Designing a nanobody against a short-chain dehydrogenase

The target is a short-chain dehydrogenase from Actinomycetota: MQNAVIITGGGSGLGKALAKLLSSKGESVITIDRSGEVDLKADLSTVNGRVEAVQKSLELCPSPKAVVSNAGLSPIHSNPIEILEVNWFGAVHILEHFLSPLSLNAGSSAVAVSSIGAAIGGDPVLEQYLLDRNSDKAIDLVTKLSKASPLDAGIIAYSSCKSALARFVRLNTLKWAEAGVRLNGIAPGKMETPMLDSLLAHPNVSSGIEAMPTGIAKSAPAEEVANVIDFFLNPKSSFVHGQILYVDGGSEALLRPDLI

The starting nanobody, numbered sequentially along its chain: QVQLQESGGGLVQAGGSLRLSCAVSGSILSIKQIGWYRQAPGKQREFVASIFFWILIRYRDSVKGRFTISRDNAKNTVYLQMNSLKPEDTAVYYCNAKQKESDGDSGPQDYWGQGTQVTVSS

Predicted structure:
Amino acid sequence: MQNAVIITGGGSGLGKALAKLLSSKGESVITIDRSGEVDLKADLSTVNGRVEAVQKSLELCPSPKAVVSNAGLSPIHSNPIEILEVNWFGAVHILEHFLSPLSLNAGSSAVAVSSIGAAIGGDPVLEQYLLDRNSDKAIDLVTKLSKASPLDAGIIAYSSCKSALARFVRLNTLKWAEAGVRLNGIAPGKMETPMLDSLLAHPNVSSGIEAMPTGIAKSAPAEEVANVIDFFLNPKSSFVHGQILYVDGGSEALLRPDLI
Amino acid sequence: QVQLQESGGGLVQAGGSLRLSCAVSGSILSIKQIGWYRQAPGKQREFVASIFFWILIRYRDSVKGRFTISRDNAKNTVYLQMNSLKPEDTAVYYCNAKQKESDGDSGPQDYWGQGTQVTVSS
Repeated sequence: MQNAVIITGGGSGLGKALAKLLSSKGESVITIDRSGEVDLKADLSTVNGRVEAVQKSLELCPSPKAVVSNAGLSPIHSNPIEILEVNWFGAVHILEHFLSPLSLNAGSSAVAVSSIGAAIGGDPVLEQYLLDRNSDKAIDLVTKLSKASPLDAGIIAYSSCKSALARFVRLNTLKWAEAGVRLNGIAPGKMETPMLDSLLAHPNVSSGIEAMPTGIAKSAPAEEVANVIDFFLNPKSSFVHGQILYVDGGSEALLRPDLI
Repeated sequence: QVQLQESGGGLVQAGGSLRLSCAVSGSILSIKQIGWYRQAPGKQREFVASIFFWILIRYRDSVKGRFTISRDNAKNTVYLQMNSLKPEDTAVYYCNAKQKESDGDSGPQDYWGQGTQVTVSS
């Protein structure tokens, strides 16, 4: 297989919608997830799972066209440490280990899937531990928070990971440009997925989610967000690099209208 | 710098309703938690309701189902809708905001409003 698009979290939600979109256009797609109907079963919460995911993907496609780091756990996931492991450590492992293979393919690109949570922001100390790759201190901090409230710890971990991931894209602009690979991020707002369904069903979270300001619509189908990722993978976006685009119907702009 | 201004208190008969408002000035995204506390005469200040990271809502058990905390981001305002009021709800109600911290510990970055009196008569 040549010129495949590698998608993590391809078993559900946005990743599944993107895989369907790209396949319908005749693109070769390799989907990775811990569960679901995917090409590669792998658990990105562990180092071995990340290594296996990269290795098996490259066995199938030595020169991928693109990588979409989309796998992520919900802020209400029961284990806040696992949020760190998937949403940050797993995400950056995937991105970094595909840089060299992508660099062998002219016009290649990568997309990191962040969240409106990046604009809300997380814990600045945790974000810095993540960016410094200080996993011991990041885990210790979240473990301490989780003793007081697992739910608080999960929300902080999620927002911190998504903010750190957006910053990772920005901070790596020169390194990825020197390798000849474009790196961008998208930050979805309320997207119609099983994750949003679970948030809207949560008695302590649902009203906060519904109160998130939106301009165009209350939420969007995952397919509409997938169209934006497809644009970032397309040669028509060849001068778009190091950008975080909020795909949220206007939510981020309503929250912080004075930031560019 | 966060500033908080409460309004909407008053006198109401048992079973009635009031809506408290807390106007927030300053950087709203720097706040990790915003909510309401209350203090009755001769008692310690007690938690009533909060919104954490804009999505997680908590209530004191004695008000759950009767009180609703909400926010209007366009107005930078947090509300406490109080229904089915009881005489034991009589207190000064304070808006409280906790800022995000650089080290993850709760710090001295609490901001308080001046309070608004709620009096529930039988």

All structures and binding outcomes here are computed predictions, not measurements.

Q: Binder R58, in CDR2, hydrogen-bonds to target S149 and forms a salt bridge with D152, while E101, in CDR3, only grazes the target. Is the R58→K/E101→A variant predicted to be the better binder?

A: No, it is predicted worse. K58 keeps the salt bridge but loses S149, and A101 makes no steady contact. Arginine's branched tip may serve two partners better than lysine can.

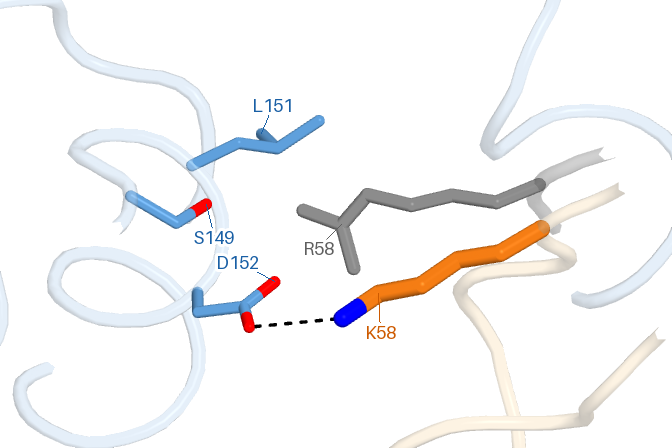
R58→K beside target S149, L151 and D152, with the old side chain gray, the new one orange and the target's residues blue. The close-ups each come from a single predicted structure, whose polar contacts are dashed; the description keeps to bonds found in a majority of the models.

Q: In CDR2, F52 rests against target D152, I155 and I156, and W54 against I120. Is the interaction likely to be reinforced by F52→L/W54→M?

A: No, it is likely undermined. L52 reaches only D152, and M54 trades I120 for target L255. Removing both rings may leave too little packing in this setting, though neither edit can be blamed alone.

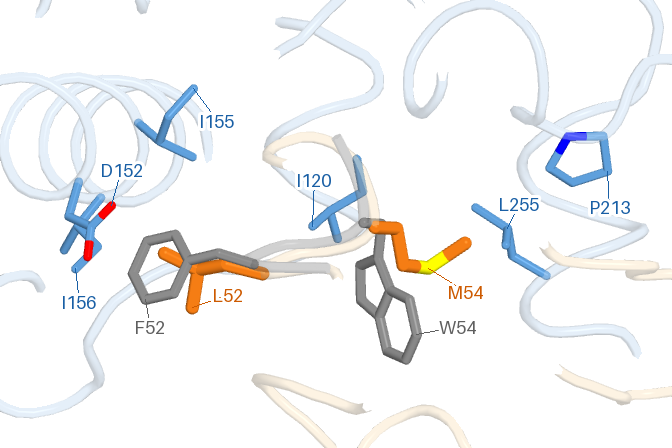
F52→L and W54→M among target I120, D152, I155, I156 and L255.

Q: Binder W54 still lies on target I120, and D103, in CDR3, just brushes V125 and L141. Does W54→M/D103→P sacrifice binding strength?

A: No, predicted strength improves, and this design becomes the parent for further edits. Flexible M54 spans target I120 and L255, while P103 settles on P124. Both plausibly suit these nonpolar surfaces.

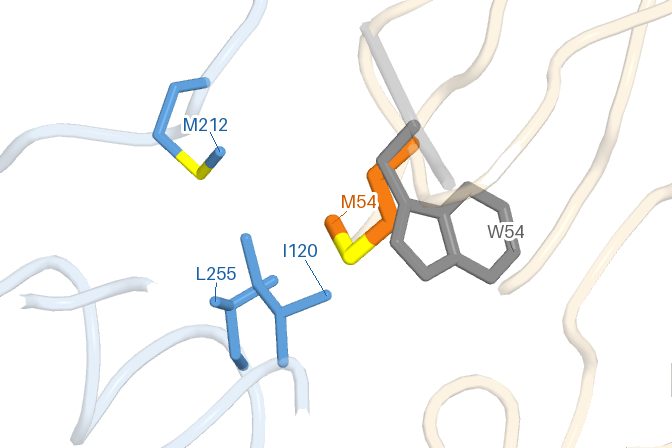
W54→M with target I120, M212 and L255.

Q: In CDR2, F53 touches target G122, I155 and I156, and L56 touches L151, I155 and N204. Is binding better after F53→L/L56→V, or not?

A: Better, by prediction, and both edits are carried forward. L53 and V56 give up G122 and N204 but keep their hydrophobic partners, and binder I55 shifts from target G208 to V205. Smaller side chains may fit this helical face more comfortably.

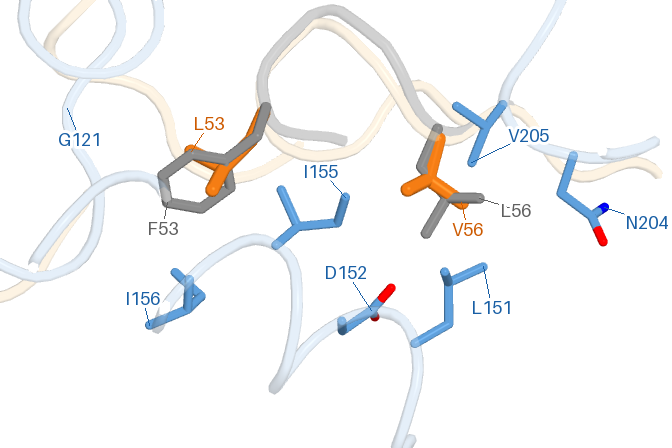
F53→L and L56→V near target L151, I155, I156 and N204.

Q: Binder F52 now contacts target D152 and I156, while E101 skims P124 and V125. Is F52→L/E101→P harmful or helpful?

A: Helpful, the prediction says, so the parent takes both. L52 retains only D152, but P101 nestles against target D123, P124 and V125. Proline may steady CDR3, and it removes a negative charge near D123. Leucine's own contribution remains unclear.

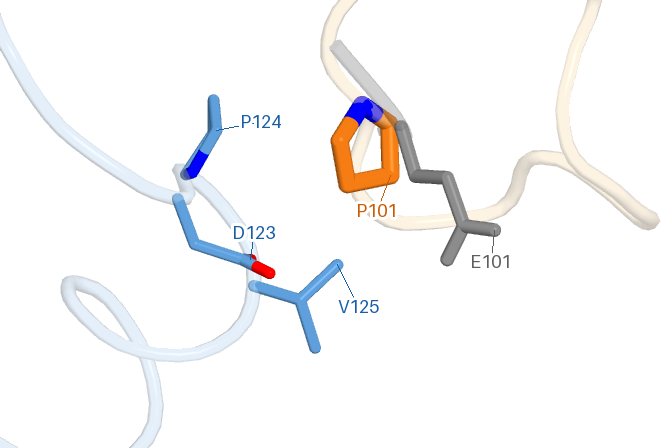
E101→P alongside target D123, P124 and V125.

Q: Binder L52 leans on target D152, and I57, also in CDR2, touches S207 while its backbone hydrogen-bonds to N204. Is the L52→N/I57→L variant a stronger binder than the parent, or a weaker one?

A: A much weaker one is predicted. N52 hydrogen-bonds to D152 and L57 preserves the old contacts, but binder M54 loses L255 and I55 loses V205 while gaining I155 and G208. The loop may sit differently, although the contacts hardly explain so large a drop.

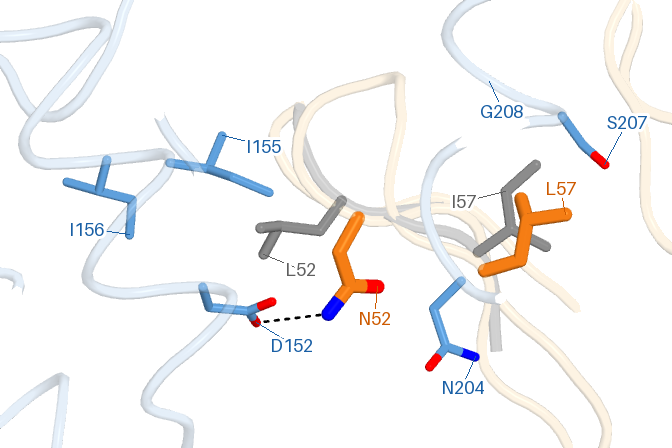
L52→N and I57→L with target D152, N204 and S207.

Q: Binder L29, in CDR1, lies against target R256, and I55, in CDR2, against V205 and I209. Is L29→Q/I55→W predicted to give the better binder?

A: No, a far worse one is predicted. Q29 has no steady partner. W55 reaches target P75, I120, I155, Y158 and I209 and hydrogen-bonds to S159, but the pose shifts and binder K100 loses its contacts with I120 and P124. The large ring probably finds room at its neighbors' expense.

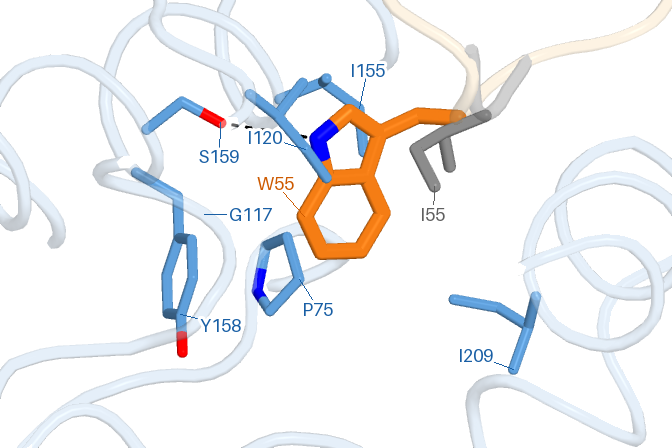
I55→W among target P75, I120, I155, Y158, S159 and I209.

Q: Binder R58 holds target S149 and D152, while K100, in CDR3, hydrogen-bonds to the I120 backbone and touches P124. Is the interaction likely to be reinforced by R58→Y/K100→Y?

A: No, it is likely undermined. Y58 hydrogen-bonds to D152 and touches N204, but the salt bridge and the S149 bond are gone. Y100 keeps only P124, with binder K32 taking over the I120 bond. Neutral rings seem poor substitutes for these charged tips.

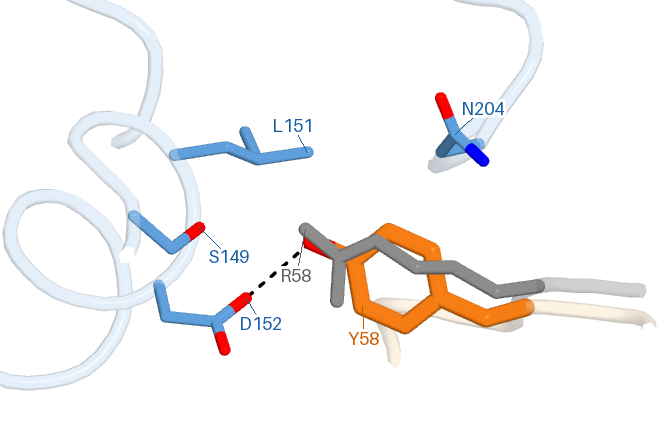
R58→Y next to target S149, D152 and N204.

Q: Binder V56 sits on target L151 and I155, and K100 engages I120 and P124. Does V56→D/K100→R sacrifice binding strength?

A: Yes, a great deal of predicted strength is lost. D56 leaves L151 and brings its negative charge close to target D152, a likely repulsion. R100 forms a salt bridge with D123 but gives up the I120 bond, and binder P101 loses P124 and V125.

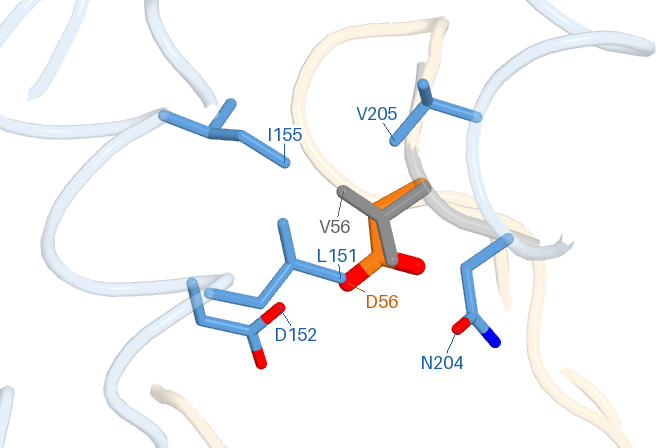
V56→D near target L151, D152 and I155.

Q: Binder P101 covers target D123, P124 and V125, while its CDR3 neighbor S102 scarcely reaches V125. Is binding better after P101→H/S102→L, or not?

A: Not better. It is predicted about the same, and the parent stays. H101 makes only glancing contact, but L102 picks up target P124 and framework N73 meets L255, perhaps offsetting the loss.

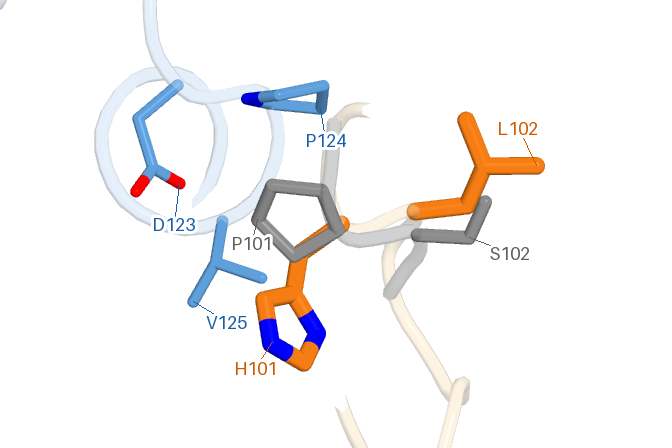
P101→H and S102→L beside target D123, P124 and V125.

Q: Binder P101 rests on target D123 through V125, and P103 on P124. Is P101→L/P103→D harmful or helpful?

A: Harmful, by prediction. L101 touches target D123 and I156, and its backbone hydrogen-bonds to D123. But D103 has no steady contact, and binder K100 loses I120 and P124. Without either proline, CDR3 may lose its fit.

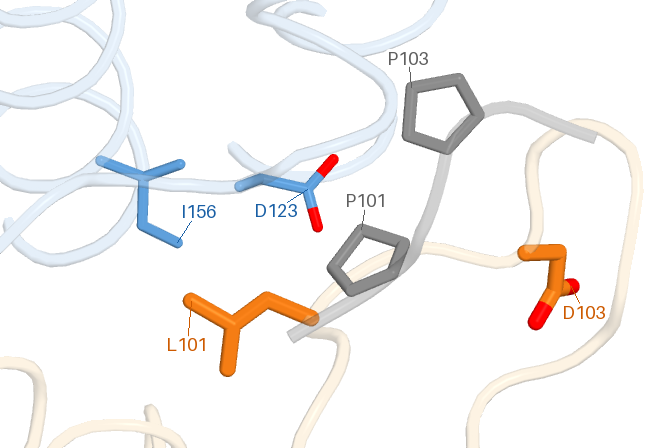
P101→L and P103→D with target D123 and I156, the old binder laid onto the new pose.

Q: Binder L29 meets target R256, and P103 meets P124. Is the L29→V/P103→K variant stronger than the parent, or weaker?

A: It is expected to bind more weakly. V29 only grazes target I120, L255 and R256, and K103 moves to Q128. Valine may be too short, and lysine may not lie against P124 as a compact ring does.

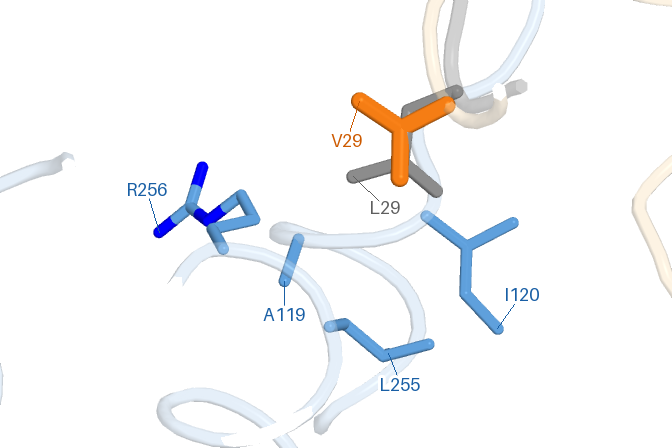
L29→V near target I120, L255 and R256.

Q: Binder L52 touches target D152, and P101 touches D123 through V125. Is the L52→R/P101→L variant predicted to be the better binder?

A: No, it is predicted far worse. R52 gains a salt bridge with D152, yet L101 merely brushes target L145 and binder K100 again loses both partners. The new charge pair apparently cannot repay the disruption of CDR3.

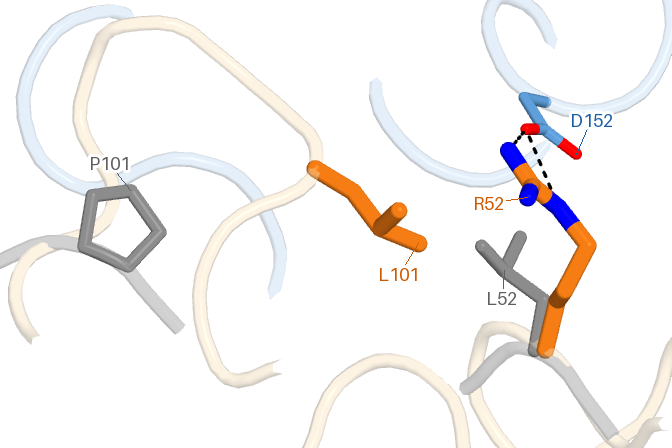
L52→R and P101→L with target D152, the old binder laid onto the new pose.

Q: Binder K32, in CDR1, has no steady contact, while K100 engages target I120 and P124. Is the interaction likely to be reinforced by K32→S/K100→Y?

A: No, it is likely undermined. S32 finds no partner either. Y100 keeps P124 without the I120 bond, and binder P101 slips from P124 and V125 toward I156. Tyrosine may crowd the loop.

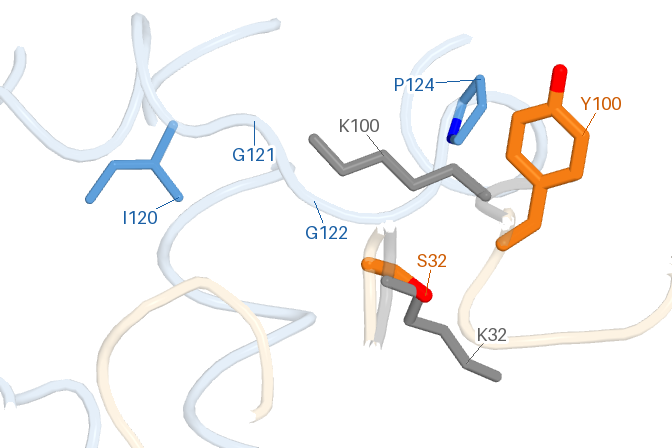
K32→S and K100→Y with target I120, G121, G122 and P124.

Q: Binder L29 lies along target R256, and P103 against P124. Does L29→E/P103→Y sacrifice binding strength?

A: Yes, predicted strength falls. Despite its opposite charge, E29 makes only faint contact with R256. Y103 turns to target Q128 and Y129, and binder P101 also loses P124. The new contacts seem not to replace that close packing.

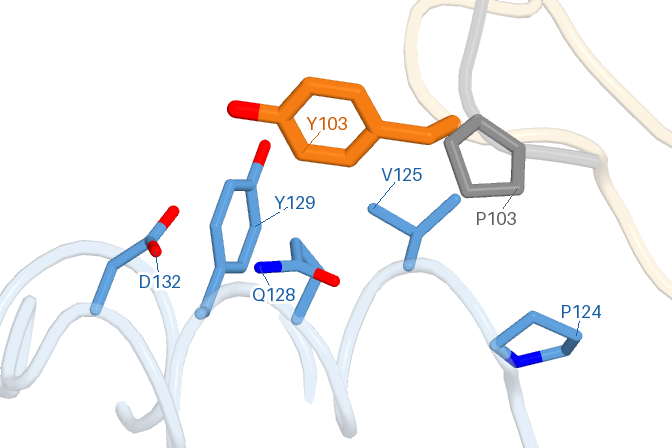
P103→Y among target P124, V125, Q128 and Y129.

The best design overall carries F52→L/F53→L/W54→M/L56→V/E101→P/D103→P. It is predicted to bind far better than the starting nanobody, with a confidently modelled interface.

Its sequence: QVQLQESGGGLVQAGGSLRLSCAVSGSILSIKQIGWYRQAPGKQREFVASILLMIVIRYRDSVKGRFTISRDNAKNTVYLQMNSLKPEDTAVYYCNAKQKPSPGDSGPQDYWGQGTQVTVSS

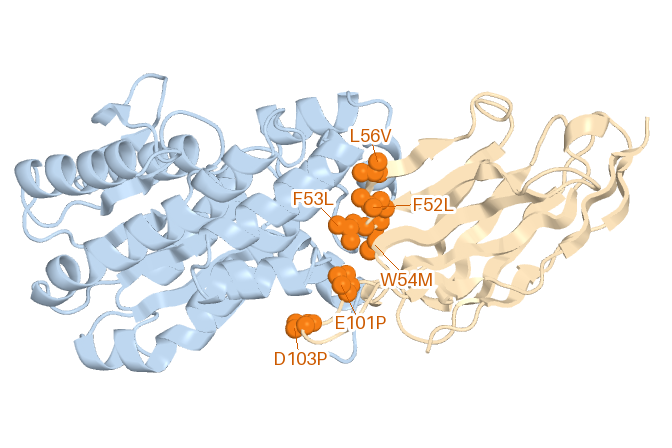
The final complex, with the target pale blue, the binder pale orange and the side chains that differ from the start as orange spheres.

What does this target want from a binder? Edits came in pairs, so individual preferences are inferred. The predictions favor medium-sized nonpolar side chains across CDR2: L53 and V56 on the target helix bearing L151, I155 and I156, L52 beside D152, M54 on L255, and I55 on V205 and I209. Binder I57 adds backbone hydrogen bonds to target N204, and R58 supplies a positive, hydrogen-bonding tip for D152 and S149.

In CDR3, they favor K100 bonded to the target's I120 backbone, with prolines at 101 and 103 against the patch around P124, though H101 paired with L102 does about as well. In CDR1, they favor leucine at 29 against target R256.

They disfavor a bulky ring at binder position 55, an acid at 56, polar residues at 52, and changes that dislodge K100. A new hydrogen bond or salt bridge repeatedly fails to improve predicted binding when existing contacts are lost along with it.